# Reshaping a minibinder against ferredoxin

The starting design is a 94-residue helical minibinder that rests its third, fourth and fifth helices against ferredoxin, a small electron carrier.

Target sequence: MPKVTFLIDNKTAEAQDGELLREVCQKNDFTLPFGCENGLCGTCLVAIKSGAEHLSPKTDQEKETLDVLMAYEDQRLACQCRVRGGDVTFDLE

Starting design: SDEKELRAFLKALKKIFESGAVTEEEAKKELSPEEAKVVLYIIEKLREAYEKGNYERLLKVYKAIRKLAIEEGSRIFQYVYNLIKKYMGEDNNQ

The predicted pose of the binder on its target:
């Protein structure tokens, strides 16, 4: 089962394969806000520290929003991510 | 033209940075605390790009802000776009 670690909370949770990262965060009370959940707001911007290959590909909407946020290559919108096939560790920055 | 849009955007950005009016407190009058923090984040990223002279990047970002505000209805980008338009509209044309 994928393990998801959020460094700000120093917390690791188990995820079902293919589970939305937002649901993993909310079920386990991770301290990450989710404003719009459609990739339009940027409130859930995170930096993937390891396991980026275990996240679903960036959506077209996510890419556009990330561009405006001038996000670094390792940053994603957590509301647009599903976890599959391995562990993920992320932080706010 | 792209050059004309970029010039207008850069002028608006300069006014925004000089005004000191963009604060988390002001943004929270219309946005949630989390949304307001994203607005401040965007403004700081725009300042950084402006100071580095990344003008090609800035034009691309402006077009994306406009699209997200107008076509996608994002509240955060509506706030940012309205701020930009406000300072574009403060130019005195004769």
């Amino acid at each position: 089962m994928p393990k998801v670690t959020f460094l700000i909370d120093n917390k690791t949770a188990e995820a079902q394969d293919g589970e939305l990262l937002r649901e993993v965060c909310q079920k386990n009370d991770f301290t990450l806000p989710f404003g719009c959940e459609n990739g339009l707001c940027g409130t859930c911007l995170v930096a993937i520290k390891s396991g980026a290959e275990h996240l679903s590909p960036k959506t077209d909407q996510e890419k556009e929003t990330l561009d405006v946020l001038m996000a670094y290559e390792d940053q994603r919108l957590a509301c647009q991510c599903r976890v599959r096939g391995g562990d993920v560790t992320f932080d706010l920055e | 033209s792209d050059e004309k849009e970029l010039r207008a955007f850069l002028k608006a950005l300069k006014k925004i940075f000089e005004s000191g009016a963009v604060t988390e407190e002001e943004a929270k009058k219309e946005l949630s605390p989390e949304e307001a923090k994203v607005v401040l984040y965007i403004i700081e990223k725009l300042r950084e790009a402006y100071e580095k002279g990344n003008y090609e990047r800035l034009l691309k970002v402006y077009k994306a802000i406009r699209k997200l505000a107008i076509e996608e209805g994002s509240r955060i980008f509506q706030y940012v776009y309205n701020l930009i338009k406000k300072y574009m509209g403060e130019d005195n044309n004769q």

Binder helix 3 runs from the target's P33, past G42 and T43, to L69, M70 and Y72. Helix 4 lies along the target's E64, V68 and M70, while helix 5 and the loop before it meet the target's L40 and C41.

The structures here are predicted, and every verdict on binding is computed from them rather than measured. Each trial makes swaps in the binder and is compared with the template, the best design so far.

## Trial 1: Y41R and L46M

With Y41R and L46M, predicted binding is stronger than in the starting design. The binder's Y41 lay against the target's L45 and L69. Arginine keeps the L45 contact and adds hydrogen bonds to Q75 and the L69 backbone, while binder M46 settles against target M70, which leucine only grazed. Either change could help, and both enter the template.

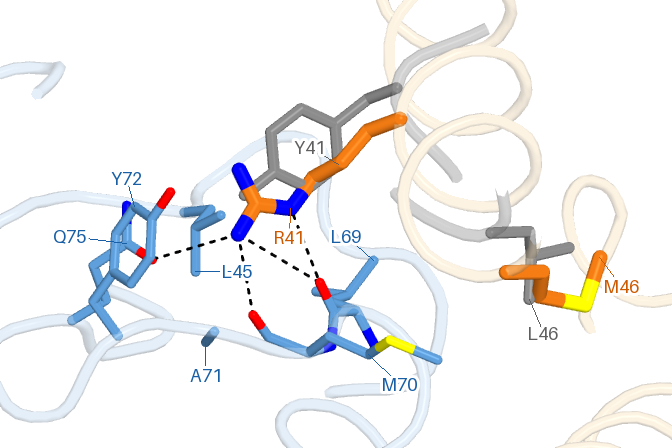
Y41R and L46M near target L45, L69, M70 and Q75, with old side chains gray, new ones orange and target residues blue. Here and below, any dashes link polar atoms that lie close in one sampled model; the discussion ignores those that don't recur across predictions.

## Trial 2: E34D and V38A

Making E34D and V38A sharply weakens predicted affinity. In the template, binder E34 touches the target's P33 and T43, and binder V38 covers G42 and T43. Shortening both may leave this patch underfilled, but the variant has no reliable docked model to inspect.

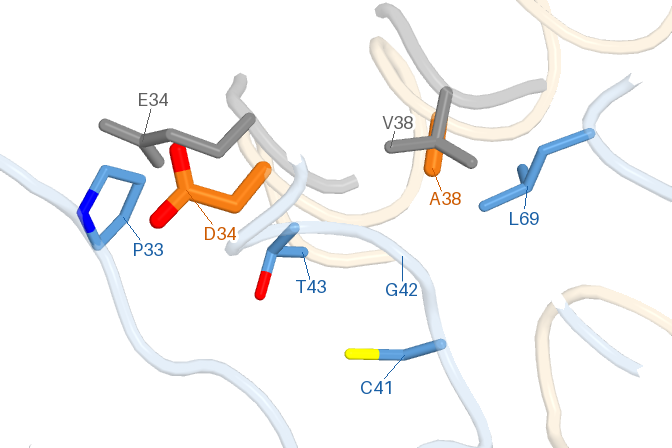
E34D and V38A beside target P33, G42 and T43.

## Trial 3: E35N and V38L

Under E35N and V38L, modelled binding is far worse. Binder E35 only brushed target T43, so suspicion falls on position 38, where leucine may be too long to sit over target G42. With no trustworthy pose, that remains a guess.

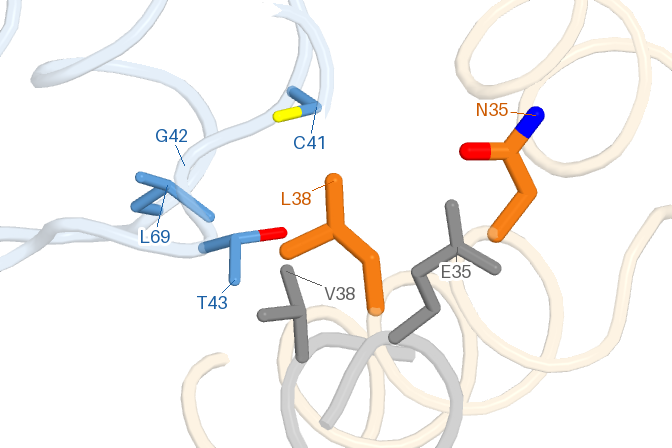
E35N and V38L near target G42 and T43.

## Trial 4: E72K and I76T

Checked computationally, E72K with I76T looks like a wash, and the template stays. Binder residue 72 leans on target L40 with either charge, probably through the carbon stem that glutamate and lysine share. Binder T76 nearly loses isoleucine's contact with target C41, at no evident net cost.

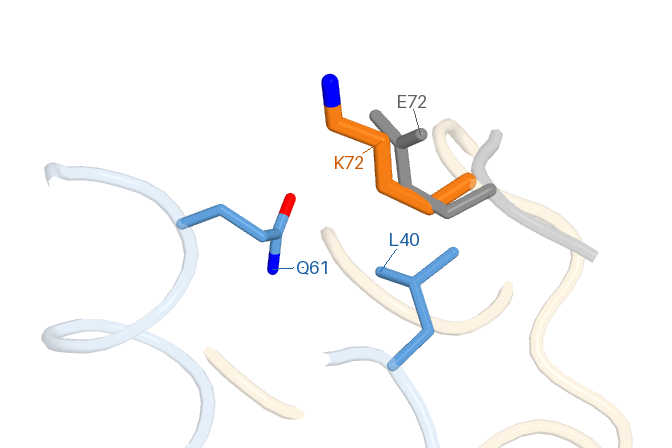
E72K beside target L40 and Q61.

## Trial 5: I42F and V61A

The binder carrying I42F and V61A is predicted to hold the target much more loosely. Its I42 sat against target L69 and its V61 against target M70. A rigid ring could crowd the first site, or alanine could leave a gap at the second; the model cannot place the binder with enough confidence to tell.

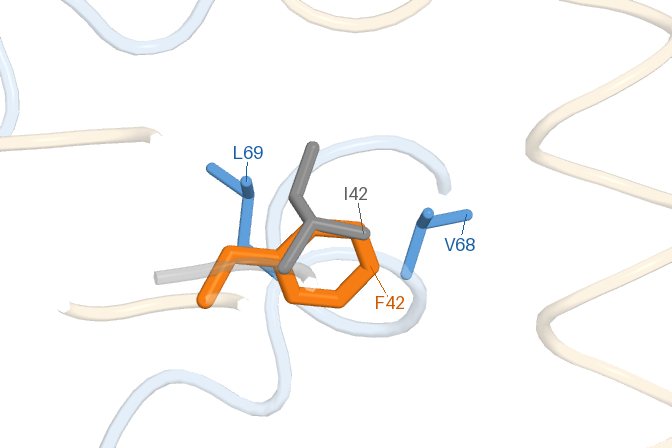
I42F next to target V68 and L69.

## Trial 6: L68Q and F77H

Against the template, L68Q with F77H is computed to be far weaker. The binder's L68 and F77 both pressed on the target's V68, with F77 also reaching T65. No dependable pose emerges, plausibly because polar side chains make poor partners for a greasy valine.

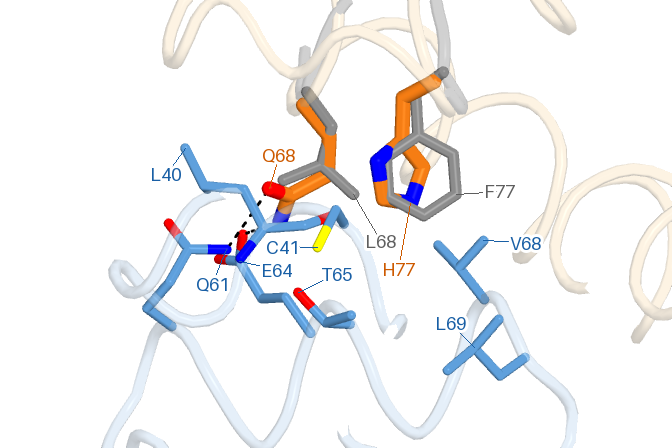
L68Q and F77H facing target T65 and V68.

## Trial 7: R57E and V61L

Introducing R57E and V61L lowers predicted affinity. Both original binder residues rested on target M70. Glutamate makes no lasting contact, and leucine shifts to target V68, so the methionine loses two partners, a likely source of the decline.

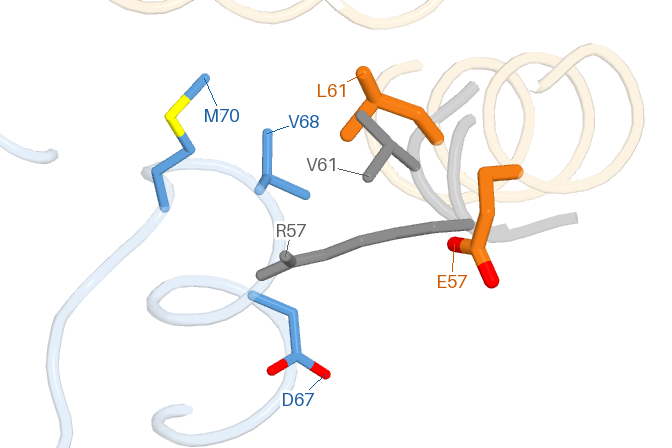
R57E and V61L around target V68 and M70.

## Trial 8: I65L and I76V

Under I65L and I76V, predicted binding is far better, and both swaps join the template. Binder residue 65 still meets target V68, and binder residue 76 still meets target C41. These unchanged contacts don't explain the gain, though leucine's greater comfort in a helix or a subtly better fit might contribute.

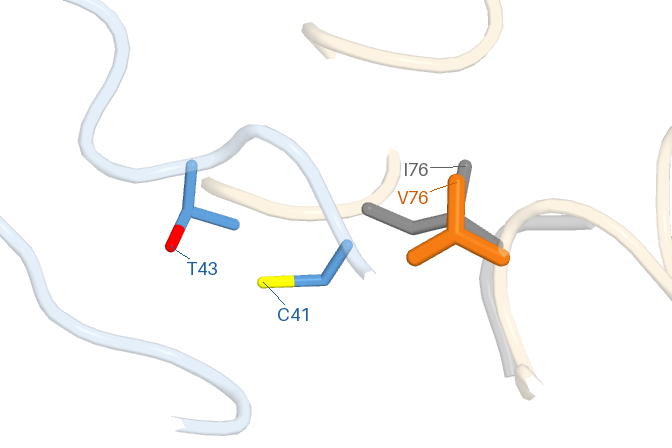
I76V beside target C41 and T43.

## Trial 9: E34D and V61A

In the calculations, E34D with V61A looks like an upgrade, and both are kept. Binder D34 still touches target P33 and T43, and binder A61 still touches target M70. Nearby, the binder's R57 gains hydrogen bonds to the backbone of target M70 and A71, and its K60 reaches target D67. In exchange, binder R41 loses a bond to the M70 backbone and binder L68 leaves target V68.

The smaller alanine may let helix 4 settle closer. The result also points to V38A and I42F as the trouble in trials 2 and 5, although the template has changed since.

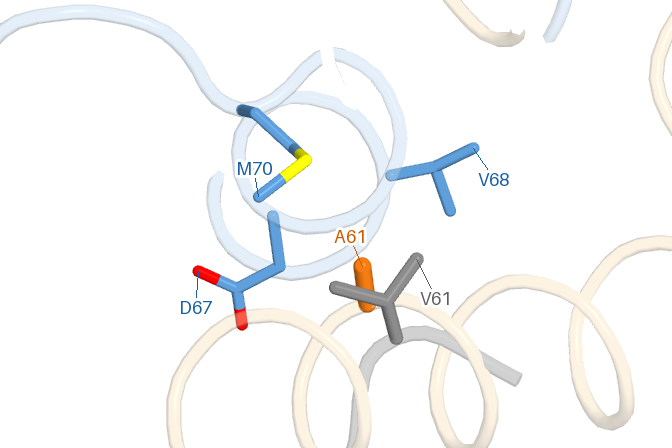
V61A near target D67, V68 and M70.

## Trial 10: K67A and V76W

With K67A and V76W, the binder is expected to grip far more loosely. Alanine removes binder K67's salt bridge to target E64. Binder W76 trades target C41 for V68, L69 and a hydrogen bond to the L40 backbone, while the binder's I42, R57 and L68 each lose a contact. The bulky ring may be displacing its neighbours, but the missing salt bridge could matter as much.

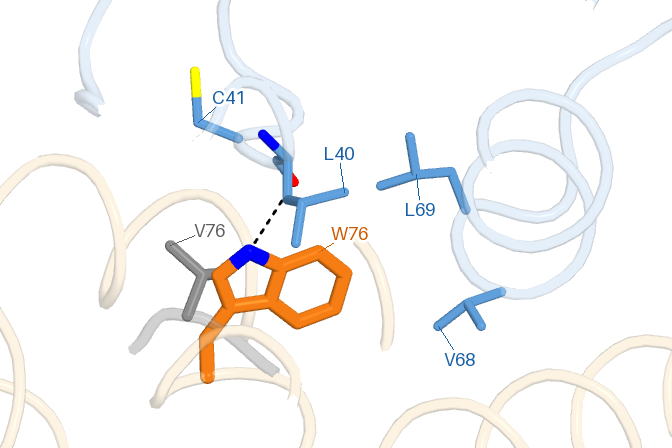
V76W among target L40, C41, V68 and L69.

## Trial 11: V38T and I42V

Next to the template, V38T with I42V is weaker in the prediction. Binder T38 keeps target G42 but lets go of T43, and binder V42 keeps target V68 but lets go of L69. Target M70 exchanges binder A61 for A49. Even these conservative swaps appear to thin the packing along helix 3.

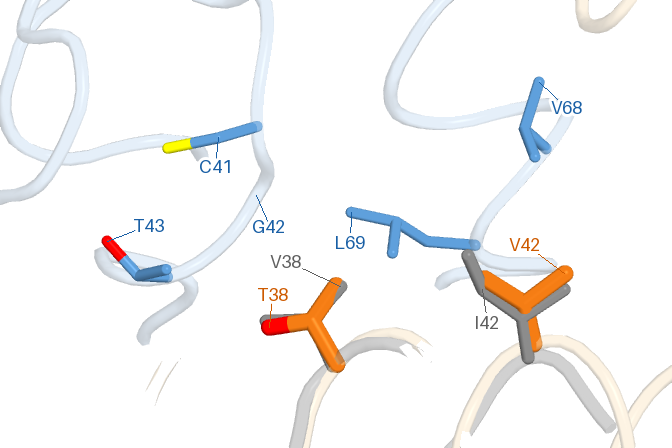
V38T and I42V by target G42, T43, V68 and L69.

## Trial 12: D34L and V38N

Together, D34L and V38N reduce computed affinity. Binder L34 gives up aspartate's contacts with target P33 and T43. Binder N38 forms a hydrogen bond to T43 in place of valine's packing on G42 and T43, which apparently does not repay the combined losses.

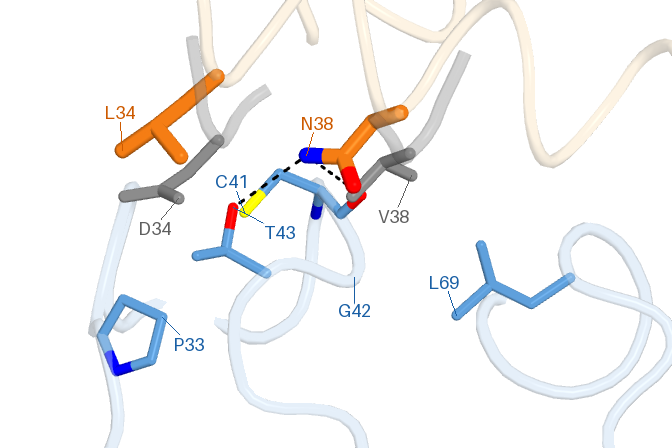
D34L and V38N near target P33, G42 and T43.

## Trial 13: M46I and R57G

Under M46I and R57G, modelled binding is worse. Binder residue 46 only skims target M70 before and after, so glycine is the likelier cause. It removes binder R57's backbone bonds to target M70 and A71, along with most of its packing, and may also loosen the helix.

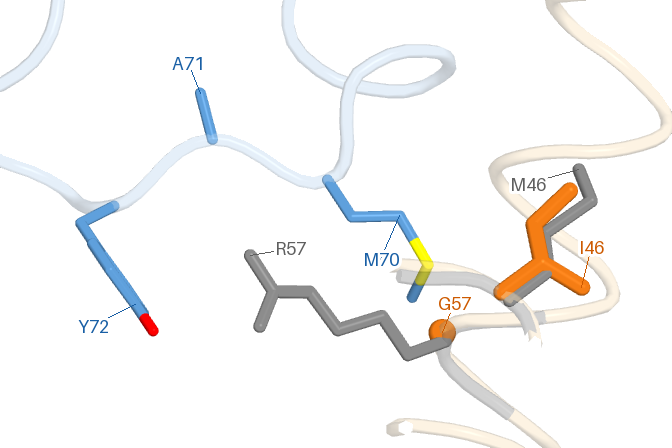
M46I and R57G around target M70 and A71.

## Trial 14: L65W and L68I

By computation, L65W with L68I looks like a large downgrade. Binder W65 scarcely reaches target V68, which leucine covered, and binder I68 moves from target E64 and T65 onto V68. The binder's E72 and S74 also stop packing against target L40. New contacts, including a salt bridge from binder R41 to target E93, suggest a shifted interface that fits less well.

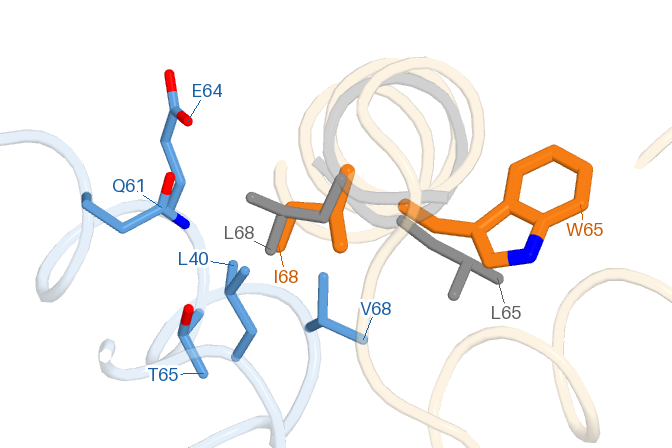
L65W and L68I opposite target E64, T65 and V68.

## Trial 15: K14R and R41H

The binder with K14R and R41H is predicted to bind about as tightly as the template, which stays. Binder residue 14 has no regular contact either way. Binder H41 loses target L45 and Q75, but packs against L69 and keeps the hydrogen bond to its backbone. That shared bond may be the useful feature here.

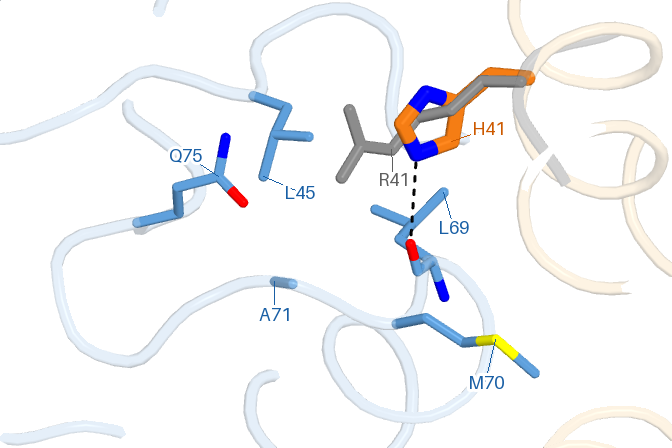
R41H near target L45, L69 and Q75.

## Trial 16: V38L and E72Y

Compared with the template, V38L with E72Y gives far weaker predicted binding. Binder Y72 still touches target L40, but binder L38 slides from target G42 and T43 to C41 and G42. The binder's D34, R41 and V76 lose their packing on target P33, L45 and C41, respectively. As in trial 3, leucine may be too large, though tyrosine could share the blame.

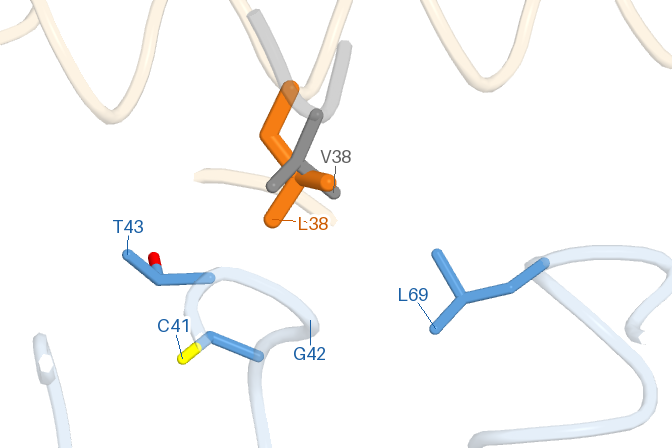
V38L beside target C41, G42 and T43.

## What this target wants

The best design comes from trial 9 and carries E34D, Y41R, L46M, V61A, I65L and I76V. Its interface is confidently modelled, and its predicted binding is far better than at the start.

Final design: SDEKELRAFLKALKKIFESGAVTEEEAKKELSPDEAKVVLRIIEKMREAYEKGNYERLLKAYKALRKLAIEEGSRVFQYVYNLIKKYMGEDNNQ

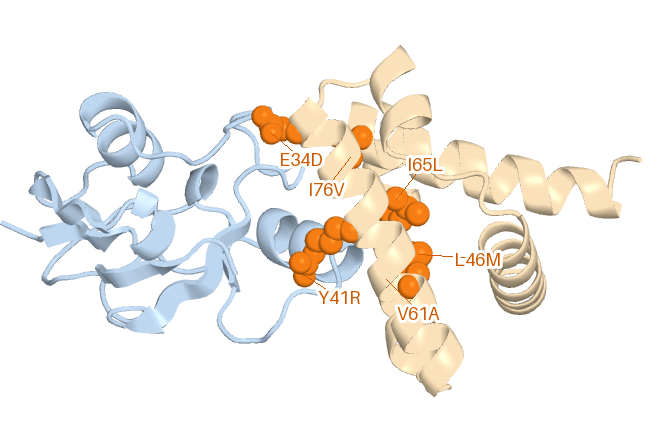
The final complex, with the target pale blue, the binder pale orange and the changed side chains as orange spheres.

Every trial paired two swaps, so preferences at single positions are inferences. The predictions favor a closely fitted nonpolar centre: binder V38 over target G42 and T43, with binder I42, L65 and F77 gathered around target V68. Every design that replaced binder V38 fared worse. Leucine suits binder position 68, against target E64 and T65, and small side chains suit binder 61 and 76, with alanine at target M70 and valine at target C41.

Around that centre, the predictions favor polar anchors. These are arginine or histidine at binder 41 for the target's L69 backbone, arginine at 57 for the M70 and A71 backbone, and probably lysine at 67 for E64. An acidic residue works at binder 34, while 72 appears to accept either charge.

The changes to avoid are large rings at binder 42, 65 and 76, polar replacements for the binder's L68 and F77 together, and loss of its R57.